# An antibody Fv against a Rop-like nitrogen fixation protein

## The starting design and how it sits

The starting design is an antibody Fv modelled against the helices of a Rop-like family nitrogen fixation protein from Hyphomicrobiales. All structures and binding outcomes here are computed, and none is measured.

Target: MATNDDVTRKEQAFSAAARRFPLAELAIRRLMGRSEDFCDLCADLADAERALAGVPDKTVAHWEERKREWQELIDHIVSEVAEALAKSEGRGPGSTG

Starting design: VH: QVQLVQSGAEVKKPGASVKVSCKASGYRRLSYSIHWVRQAPGQGLEWMGYISIFNGNTKYAQNFQDRVTMTRDTSISTAYMELSRLRSDDTAVYYCARGGAPSSFVELDYWGQGTTVTVSS VL: DIVMSQSPSSLSASVGDRVTITCKSSQSLGPYFENKISLAWYQQKPGKSPKLLIYWASTRASGVPDRFSGSGSGTDFTLTISSLQPEDFATYYCQQSDNGITFGQGTKLEIK

A model of the two together, with the target as the first chain:
């Protein structure tokens, strides 16, 4: 039940993060390998992008608001991924580099 | 593991306000929402609204729009629901619940233990 | 507002029975993406918080026994318990989140 879905979910998570940070593919792989929280974050990015793409393409206020909420969440998740990758290079909060 | 722990029971008089807290633990990210759902004695579940933790945006059910305020303090991983101008029919158990990741917006996957609010003269 | 109507309001059944609870929405719950429908089912035992059973109309939540299944589309949805167990005594709620969030009024299941 979970093993094949797990592999597909992790591949989708990697692909979503790699599209946003193409020069960091190796760092993404390494961090996903040692942090379940980071894997979940990347999976949330993949899921949010799929959900945004699936919102009906109709101009009613309800759907426009839903699209905006998904985009705001995506932007937030992207910033979290960037922060996690920066920390994985030994640059924690308050570091300069 | 994720847990939502709510503040303790409250007894209030009509016309007062109540503020219930909901502390999330075992979960470090801010990409979730906290929903508030109440249940009067012997009754079903009634959705009151949510707050998006990452930006503080709220949406309230129409029946509560003019009396409810939802806030959060990300530094202590705590969400709050305040209901004002209490009436006896506000007597209920108040639950907080986490809206899951975006792929699971439709489900409330973790629930607090509930906070009993009794409004009586 | 989308009104969710459950039936029956209550029922009694014996251990081992197959039980079906229905939920009807006042508006069609269209699929969101990948044919997923914003419909969930919850179980609540007396004095306890609700517990998520089913989301996306038919997907079992983690840790939920195989005897629980959900189905349906449009306006008509069902929760089925294929072989009732003593611990299934509870009230069951459906919930839509296609437009806003509303719960059904609940179905109380009593075990003989």
């Amino acid at each position: 039940m979970a093993t094949n879905d797990d592999v597909t979910r992790k591949e989708q998570a990697f692909s979503a993060a790699a599209r946003r940070f193409p020069l960091a593919e190796l760092a993404i792989r390494r961090l996903m390998g040692r942090s379940e929280d980071f894997c979940d974050l990347c999976a949330d990015l993949a899921d949010a992008e799929r959900a945004l793409a699936g919102v009906p393409d109709k101009t009613v206020a309800h759907w426009e608001e839903r699209k905006r909420e998904w985009q705001e969440l995506i932007d937030h998740i992207v910033s979290e991924v960037a922060e996690a990758l920066a920390k994985s290079e030994g640059r924690g909060p308050g570091s300069t580099g | 593991q994720v847990q939502l722990v709510q503040s303790g029971a409250e007894v209030k008089k009509p016309g007062a306000s109540v503020k219930v807290s909901c502390k999330a633990s075992g979960y470090r990210r801010l990409s979730y929402s906290i929903h508030w759902v109440r249940q009067a004695p012997g009754q079903g579940l009634e959705w009151m609204g949510y707050i998006s933790i990452f930006n503080g945006n709220t949406k309230y059910a129409q029946n509560f729009q003019d009396r409810v305020t939802m806030t959060r303090d990300t530094s202590i991983s705590t969400a709050y629901m305040e209901l004002s101008r209490l009436r006896s029919d506000d007597t209920a158990v108040y639950y907080c619940a986490r809206g899951g990741a975006p792929s699971s917006f439709v489900e409330l996957d973790y629930w607090g233990q509930g906070t009993t609010v009794t409004v009586s003269s | 507002d989308i009104v969710m109507s459950q039936s029956p309001s209550s029922l009694s059944a014996s251990v081992g029975d197959r039980v079906t609870i229905t939920c009807k929405s006042s508006q069609s719950l269209g699929p969101y993406f990948e044919n997923k429908i914003s419909l969930a089912w919850y179980q609540q035992k007396p004095g306890k918080s609700p517990k998520l059973l089913i989301y996306w109309a038919s997907t079992r939540a983690s840790g939920v026994p195989d005897r629980f299944s959900g189905s349906g589309s449009g306006t008509d949805f069902t929760l089925t318990i294929s072989s009732l167990q003593p611990e299934d005594f509870a009230t069951y709620y459906c919930q839509q989140s296609d437009n806003g969030i509303t719960f059904g009024q609940g179905t109380k299941l009593e075990i003989k």

Binder residues carry H: (heavy chain) or L: (light chain), and target residues have no prefix. Numbering is sequential along each chain.

The heavy chain faces a largely acidic surface. H:R29 forms a salt bridge with D44, while H:Y50 and H:N55 hydrogen-bond to E69 and E72, respectively. H:F54 lies against E72, L73 and H76, and H:P102 and H:F105 rest on W70.

In the light chain, L:Y32 hydrogen-bonds to W70, L:F33 covers the patch around A51, and L:E34 pairs with R50. CDR-L3 meets R66 through backbone hydrogen bonds and H62 through L:N99.

Each design is built from and compared with the reference, the best design so far, which is initially the starting design.

## CDR-H1 and CDR-L3

The design with H:R29K and L:D98S underperforms the reference in silico. H:R29 lies along D40 and L41 while pairing with D44, and L:D98 makes a backbone hydrogen bond to R66. Lysine keeps the charge but lacks arginine's broad hydrogen-bonding group. The variant cannot be placed reliably, so its contacts are unknown.

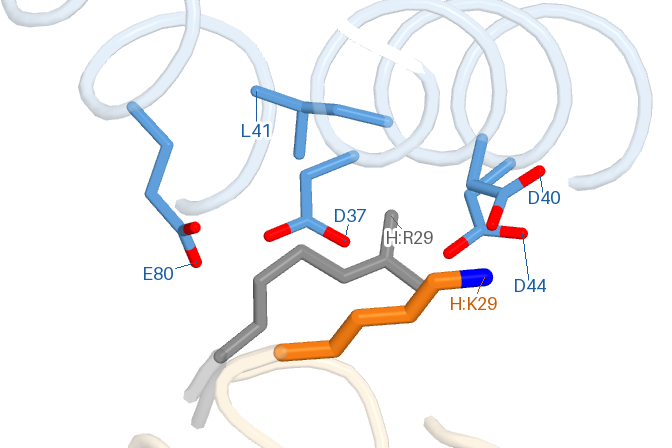
H:R29K overlaid on the reference pose, with the old side chain gray, the new one orange, and target residues including D40, L41 and D44 blue. Each close-up shows one of several predicted models, with close polar atoms joined by dashes; some don't hold up in repeat predictions, and the text doesn't count them.

Pairing H:R29K with L:D98N also lowers predicted affinity. Asparagine keeps the shape of aspartate, but like serine it removes a negative charge near R66. Again no dependable pose emerges. Both designs share the lysine and the loss of that charge, so either could be responsible.

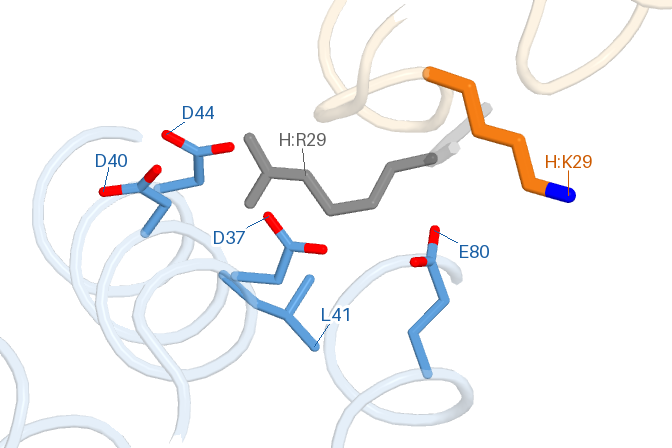
H:R29K on the reference pose, beside target D37, D40, L41 and D44.

## Packing around W70 and A51

Together, H:N57D and H:P102S are predicted to destabilize the complex substantially. H:N57 only grazes E72, whereas H:P102 sits against W70. Aspartate may be repelled by the glutamate, and serine gives up proline's rigidity and nonpolar ring. Both explanations are inferences, since the variant's position is unresolved.

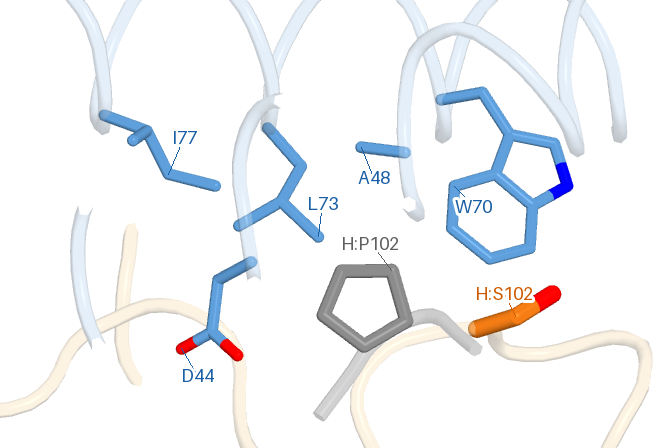
H:P102S on the reference pose, near target W70, L73 and I77.

With L:F33V and L:S97G, predicted affinity is lower. L:F33 spreads over R50, A51 and G54, and L:S97 makes a backbone hydrogen bond to R66. Small residues such as alanine and glycine leave room for a flat ring, and valine may be too short to cover them. There is no trustworthy pose to confirm this.

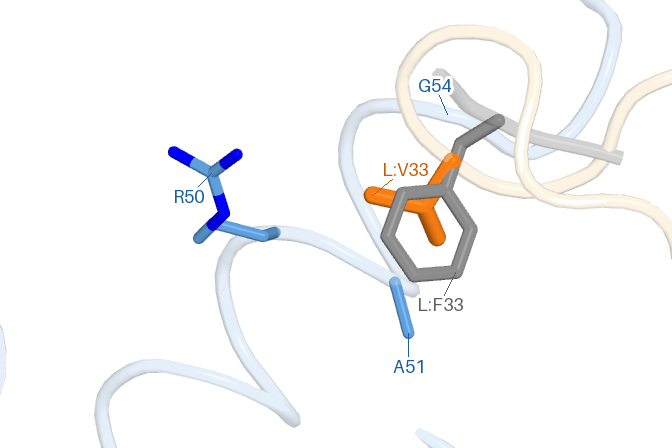
L:F33V beside target R50, A51 and G54.

## The heavy chain along the acidic helices

H:Y50A with L:S97G leaves predicted affinity about the same, and the reference stays. Alanine loses the hydrogen bond to E69, and glycine only brushes R66. L:Y32 gains a hydrogen bond to R66 but leaves V55, while L:N99 leaves H62. The E69 bond appears dispensable here. Tolerance of L:S97G also points toward L:F33V as the previous design's problem, without isolating it.

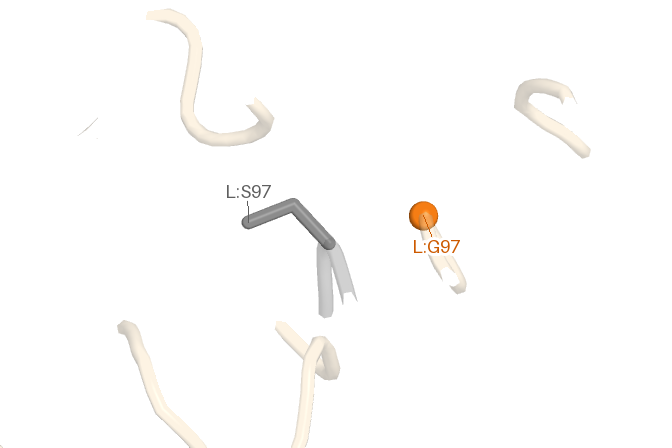
L:S97G, with no target residue close enough to be drawn.

The design carrying H:R29D and H:F54N underperforms by a wide margin in silico. Aspartate puts a negative charge where arginine pairs with D44, and asparagine removes the ring lying on E72, L73 and H76. Charge repulsion and lost packing are both plausible causes, although the variant has no well-defined pose.

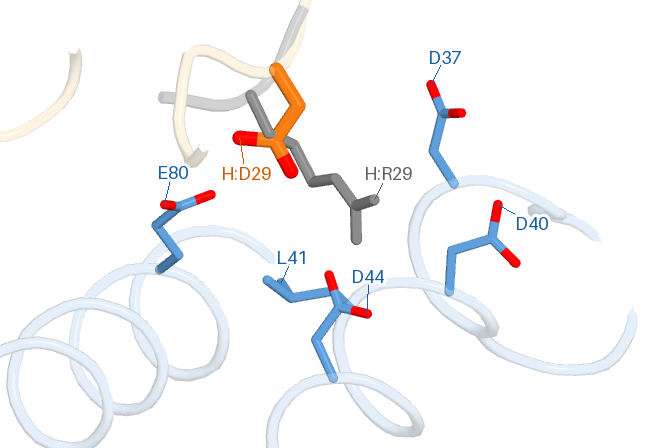
H:R29D on the reference pose, among target D37, D40, D44 and E80.

Predicted affinity falls with H:A101S and H:S103E. H:A101 has no consistent target contact and H:S103 only skims W70, so lost contacts do not explain the result. The variant's placement is uncertain, but an added glutamate may be unwelcome near D44 and D47.

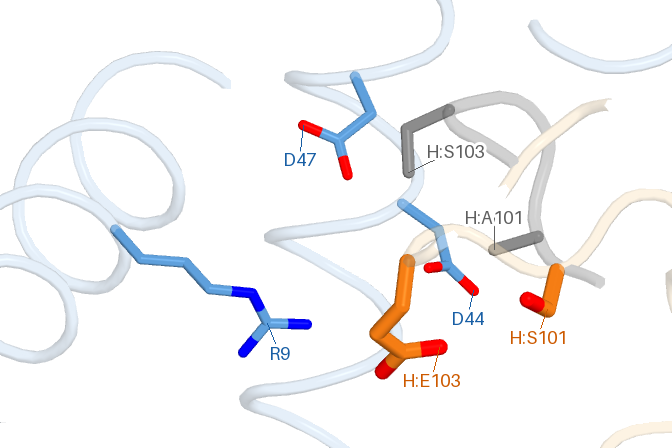
H:S103E and H:A101S on the reference pose, with target R9, D44 and D47.

Combining H:N57E and H:P102E is predicted to destabilize the complex severely. The replacements put one carboxylate near E72 and another where proline meets W70, and no reliable arrangement results. Burying a charge against tryptophan would be costly, especially with acidic residues nearby.

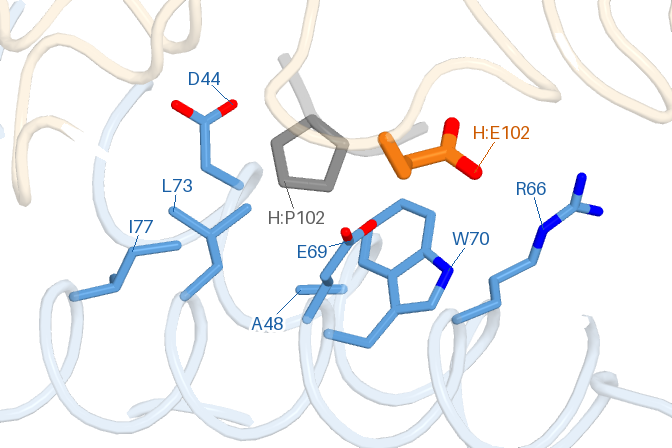
H:P102E on the reference pose, near target D44, E69, W70 and L73.

H:L30N with H:N57E underperforms in silico. The original contacts are marginal, H:L30 with H76 and E80 and H:N57 with E72, and the new ones cannot be assigned. The loss is smaller than when H:N57E accompanies H:P102E, which suggests that replacing the proline adds a cost of its own.

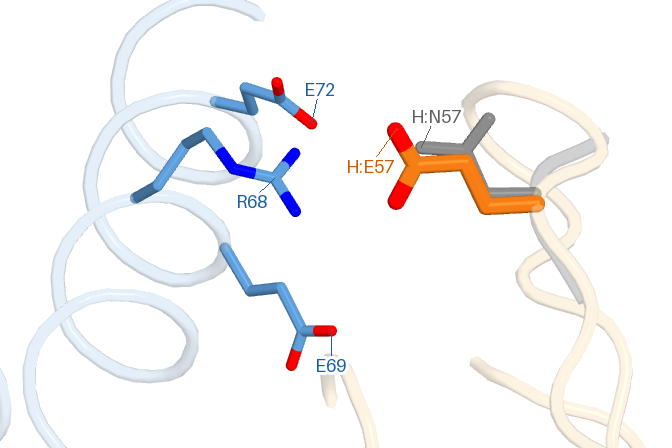
H:N57E on the reference pose, facing target R68, E69 and E72.

## CDR-L1 and the edge of CDR-H1

Predicted affinity is lower for H:F105L with L:Y32D. Both original rings meet W70, H:F105 by packing and L:Y32 by a hydrogen bond, and the tyrosine also lies against V55, W63 and R66. Removing both may leave too little support around W70 in this reference, though the variant's binding mode is unclear.

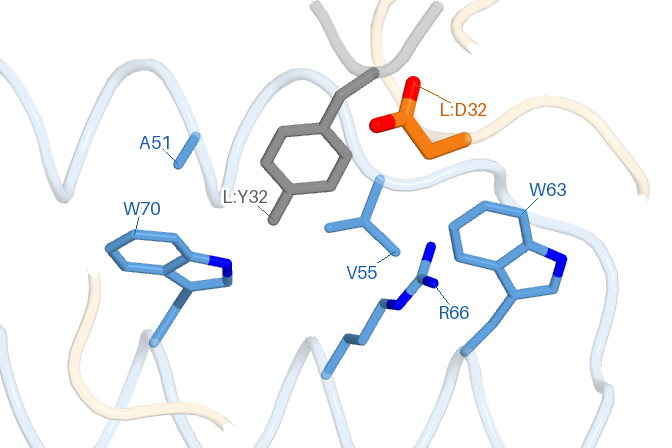
L:Y32D with target V55, W63, R66 and W70.

The design with H:R29F and L:E34D performs about level with the reference in silico and is not carried forward. Neither new side chain holds a lasting contact, so their salt bridges to D44 and R50 disappear, and L:F33 also leaves R50. However, H:R28 now pairs with D44 and E80. This neighboring arginine may compensate, implying that the acidic patch can accept a positive charge from either position.

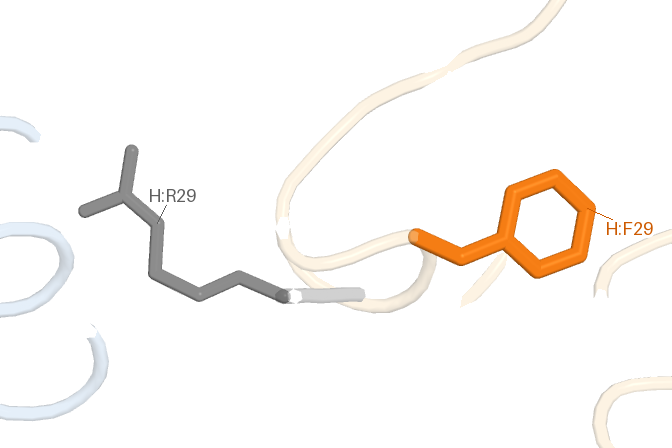
H:R29F with the old binder laid onto the new pose, and no target residue near enough to be drawn.

H:R29H and H:N55R together are predicted to destabilize the complex. Histidine is short and mostly neutral, a poor substitute in the salt bridge to D44. Arginine could complement E72 in charge but may be too long for the place where H:N55 hydrogen-bonds to it. Without a settled pose, neither idea can be checked.

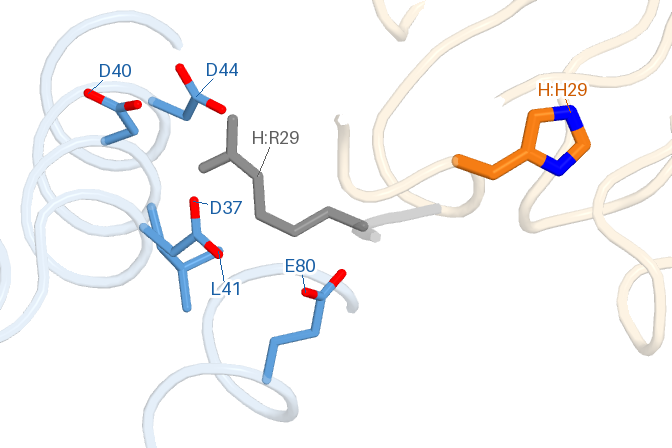
H:R29H on the reference pose, next to target D40, L41 and D44.

The pair L:Y32D and L:N99Y underperforms in silico. It removes the ring that contacts V55, W63, R66 and W70, and adds a bulky one where L:N99 meets H62. The modelled complex is too uncertain to separate lost packing at one site from crowding at the other.

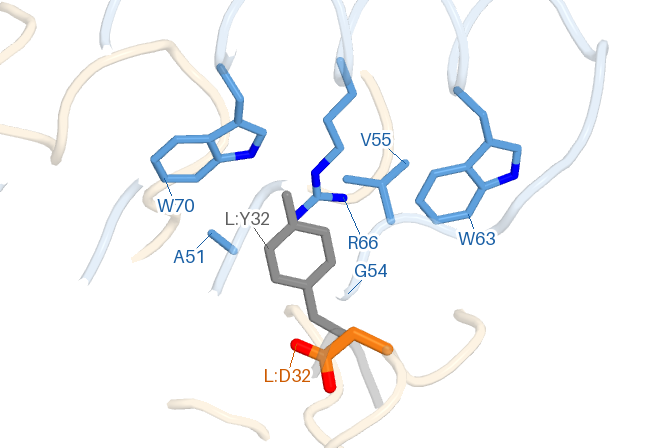
L:Y32D among target G54, V55, W63, R66 and W70.

With H:R28E and L:F33H, predicted affinity drops. H:R28 has no persistent contact in the reference, but reversing its charge may disfavor approach to the acidic helices. Histidine offers R50, A51 and G54 a smaller, more polar ring than phenylalanine. The variant's own contacts remain undetermined.

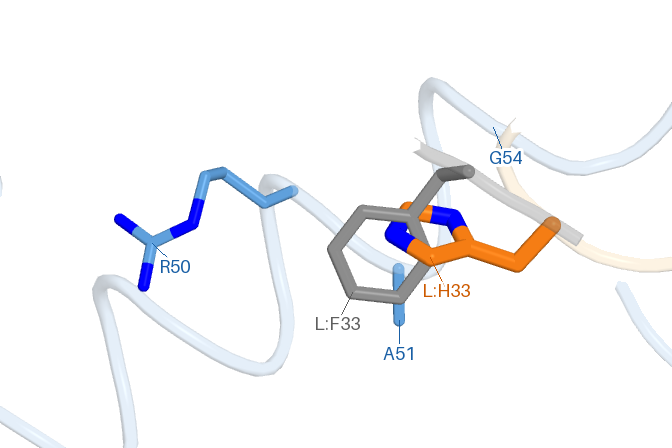
L:F33H next to target R50, A51 and G54.

The replacements H:N57D and L:Y32L are predicted to destabilize the complex. Leucine cannot supply tyrosine's hydrogen bond to W70 or any polar substitute, and aspartate adds negative charge near E72. No clear pose is found. Every design with an acid at H:57 fares worse, though each includes another replacement.

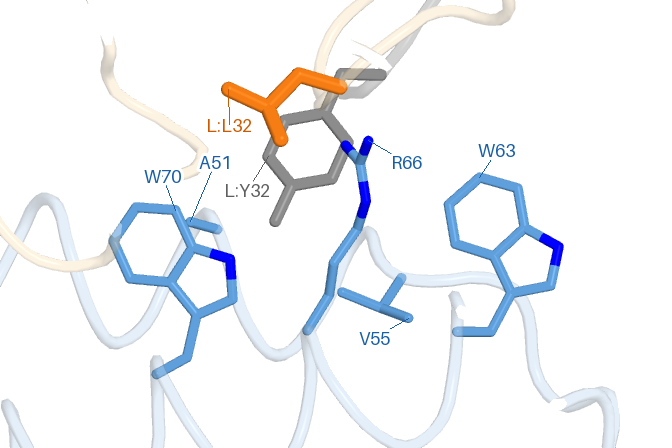
L:Y32L beside target V55, W63, R66 and W70.

## The helical surface around D44, R66 and L73

The design with H:S31H and H:S52Q far outperforms the reference in silico, and both replacements are carried forward. Where serine hardly reaches D44 and L73, H:H31 hydrogen-bonds to D44 and E80 and lies against D44, L73 and I77. Its ring suits this mixed site, offering nitrogens to the acids and a flat face to the nonpolar residues.

H:Q52 makes only glancing contact with E69, where serine has no stable contact. Elsewhere, H:R29 gains a salt bridge to D37 and L:F33 loses contact with R50. The contacts suggest a larger role for the histidine, but neither replacement is tested alone.

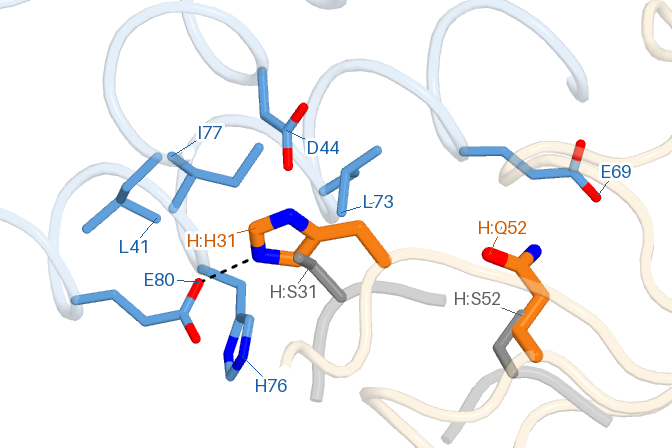
H:S31H and H:S52Q with target D44, E69, L73, I77 and E80.

Adding L:Y32D and L:F33Y gives higher predicted affinity, and this design becomes the reference. Before the change, L:Y32 rests on V55 and P56 and hydrogen-bonds to W70. Aspartate instead lies against W63 and forms a salt bridge with R66. L:Y33 preserves the ring contact with A51 and G54, while H:R29 loses its salt bridge to D37.

L:Y32D also appears in two designs that underperform in silico, so its value seems to depend on context. Here both H:F105 and L:N99 are intact, its neighbor is tyrosine, and the heavy chain has changed. Any of these could help the exchange of packing for a charge pair.

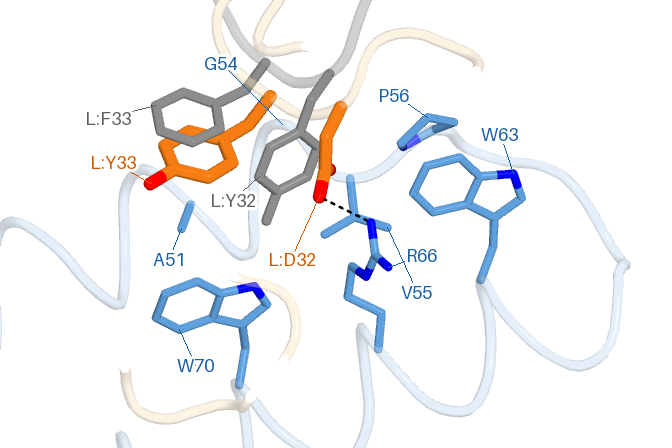
L:Y32D and L:F33Y with target A51, G54, W63, R66 and W70.

Predicted affinity is essentially unchanged by H:L30T with H:F105L, and neither is kept. Threonine gains a hydrogen bond to H76, where H:L30 has no regular contact. H:L105 only grazes R66 and W70, in place of phenylalanine's packing against W70. The gain and loss may offset each other, or both may matter little.

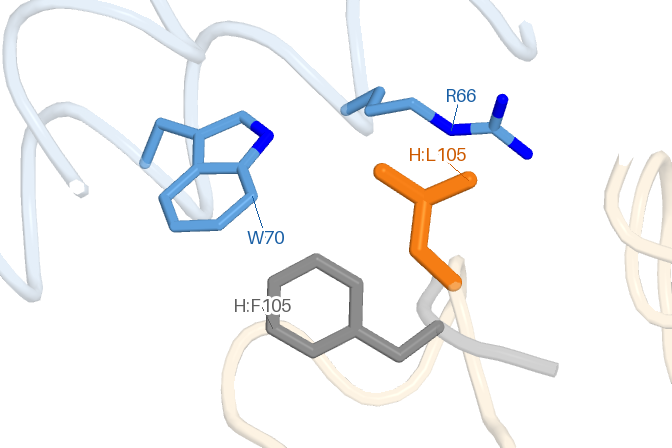
H:F105L near target R66 and W70.

## The whole interface

The best design overall carries H:S31H, H:S52Q, L:Y32D and L:F33Y. It far outperforms the starting design in silico, and its interface is predicted with confidence.

Final design: VH: QVQLVQSGAEVKKPGASVKVSCKASGYRRLHYSIHWVRQAPGQGLEWMGYIQIFNGNTKYAQNFQDRVTMTRDTSISTAYMELSRLRSDDTAVYYCARGGAPSSFVELDYWGQGTTVTVSS VL: DIVMSQSPSSLSASVGDRVTITCKSSQSLGPDYENKISLAWYQQKPGKSPKLLIYWASTRASGVPDRFSGSGSGTDFTLTISSLQPEDFATYYCQQSDNGITFGQGTKLEIK

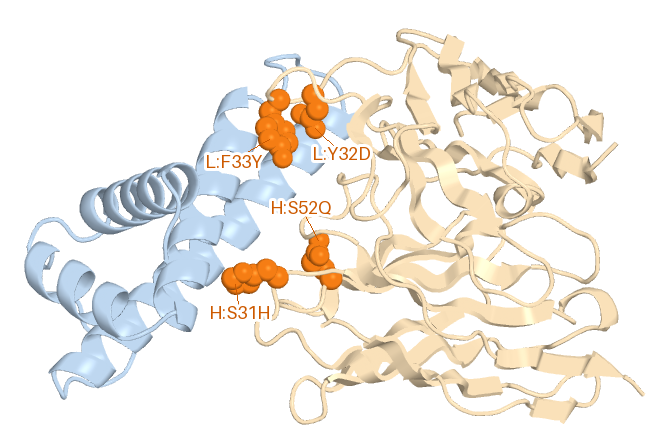
The final complex, with the target pale blue, the binder pale orange, and side chains that differ from the start as orange spheres.

## What this target wants from a binder

On the acidic helices, the predictions favor hydrogen-bond donors and positive charge in CDR-H1. Histidine at H:31, introduced alongside H:Q52, links D44 and E80 while covering L73 and I77. In the final model, H:R28 pairs with D37, and H:R29 hydrogen-bonds to the D37 backbone and rests on L41.

For packing, they favor keeping H:F54 against L73 and H76, H:P102 against E69 and W70, and phenylalanine or tyrosine at L:33 over A51 and G54. H:Y50 and H:F105 also make contacts, but each can be replaced in one pairing with little predicted change.

Acids suit positions that face the target's arginines: L:E34 at R50 and, in the final context, L:D32 at R66. CDR-L3 adds backbone hydrogen bonds to R66 and a contact with H62.

The predictions disfavor designs that add acids at H:28, H:29, H:57, H:102 or H:103, or put valine or histidine at L:33. Because all replacements come in pairs, these patterns are firmer than the verdict on any single residue.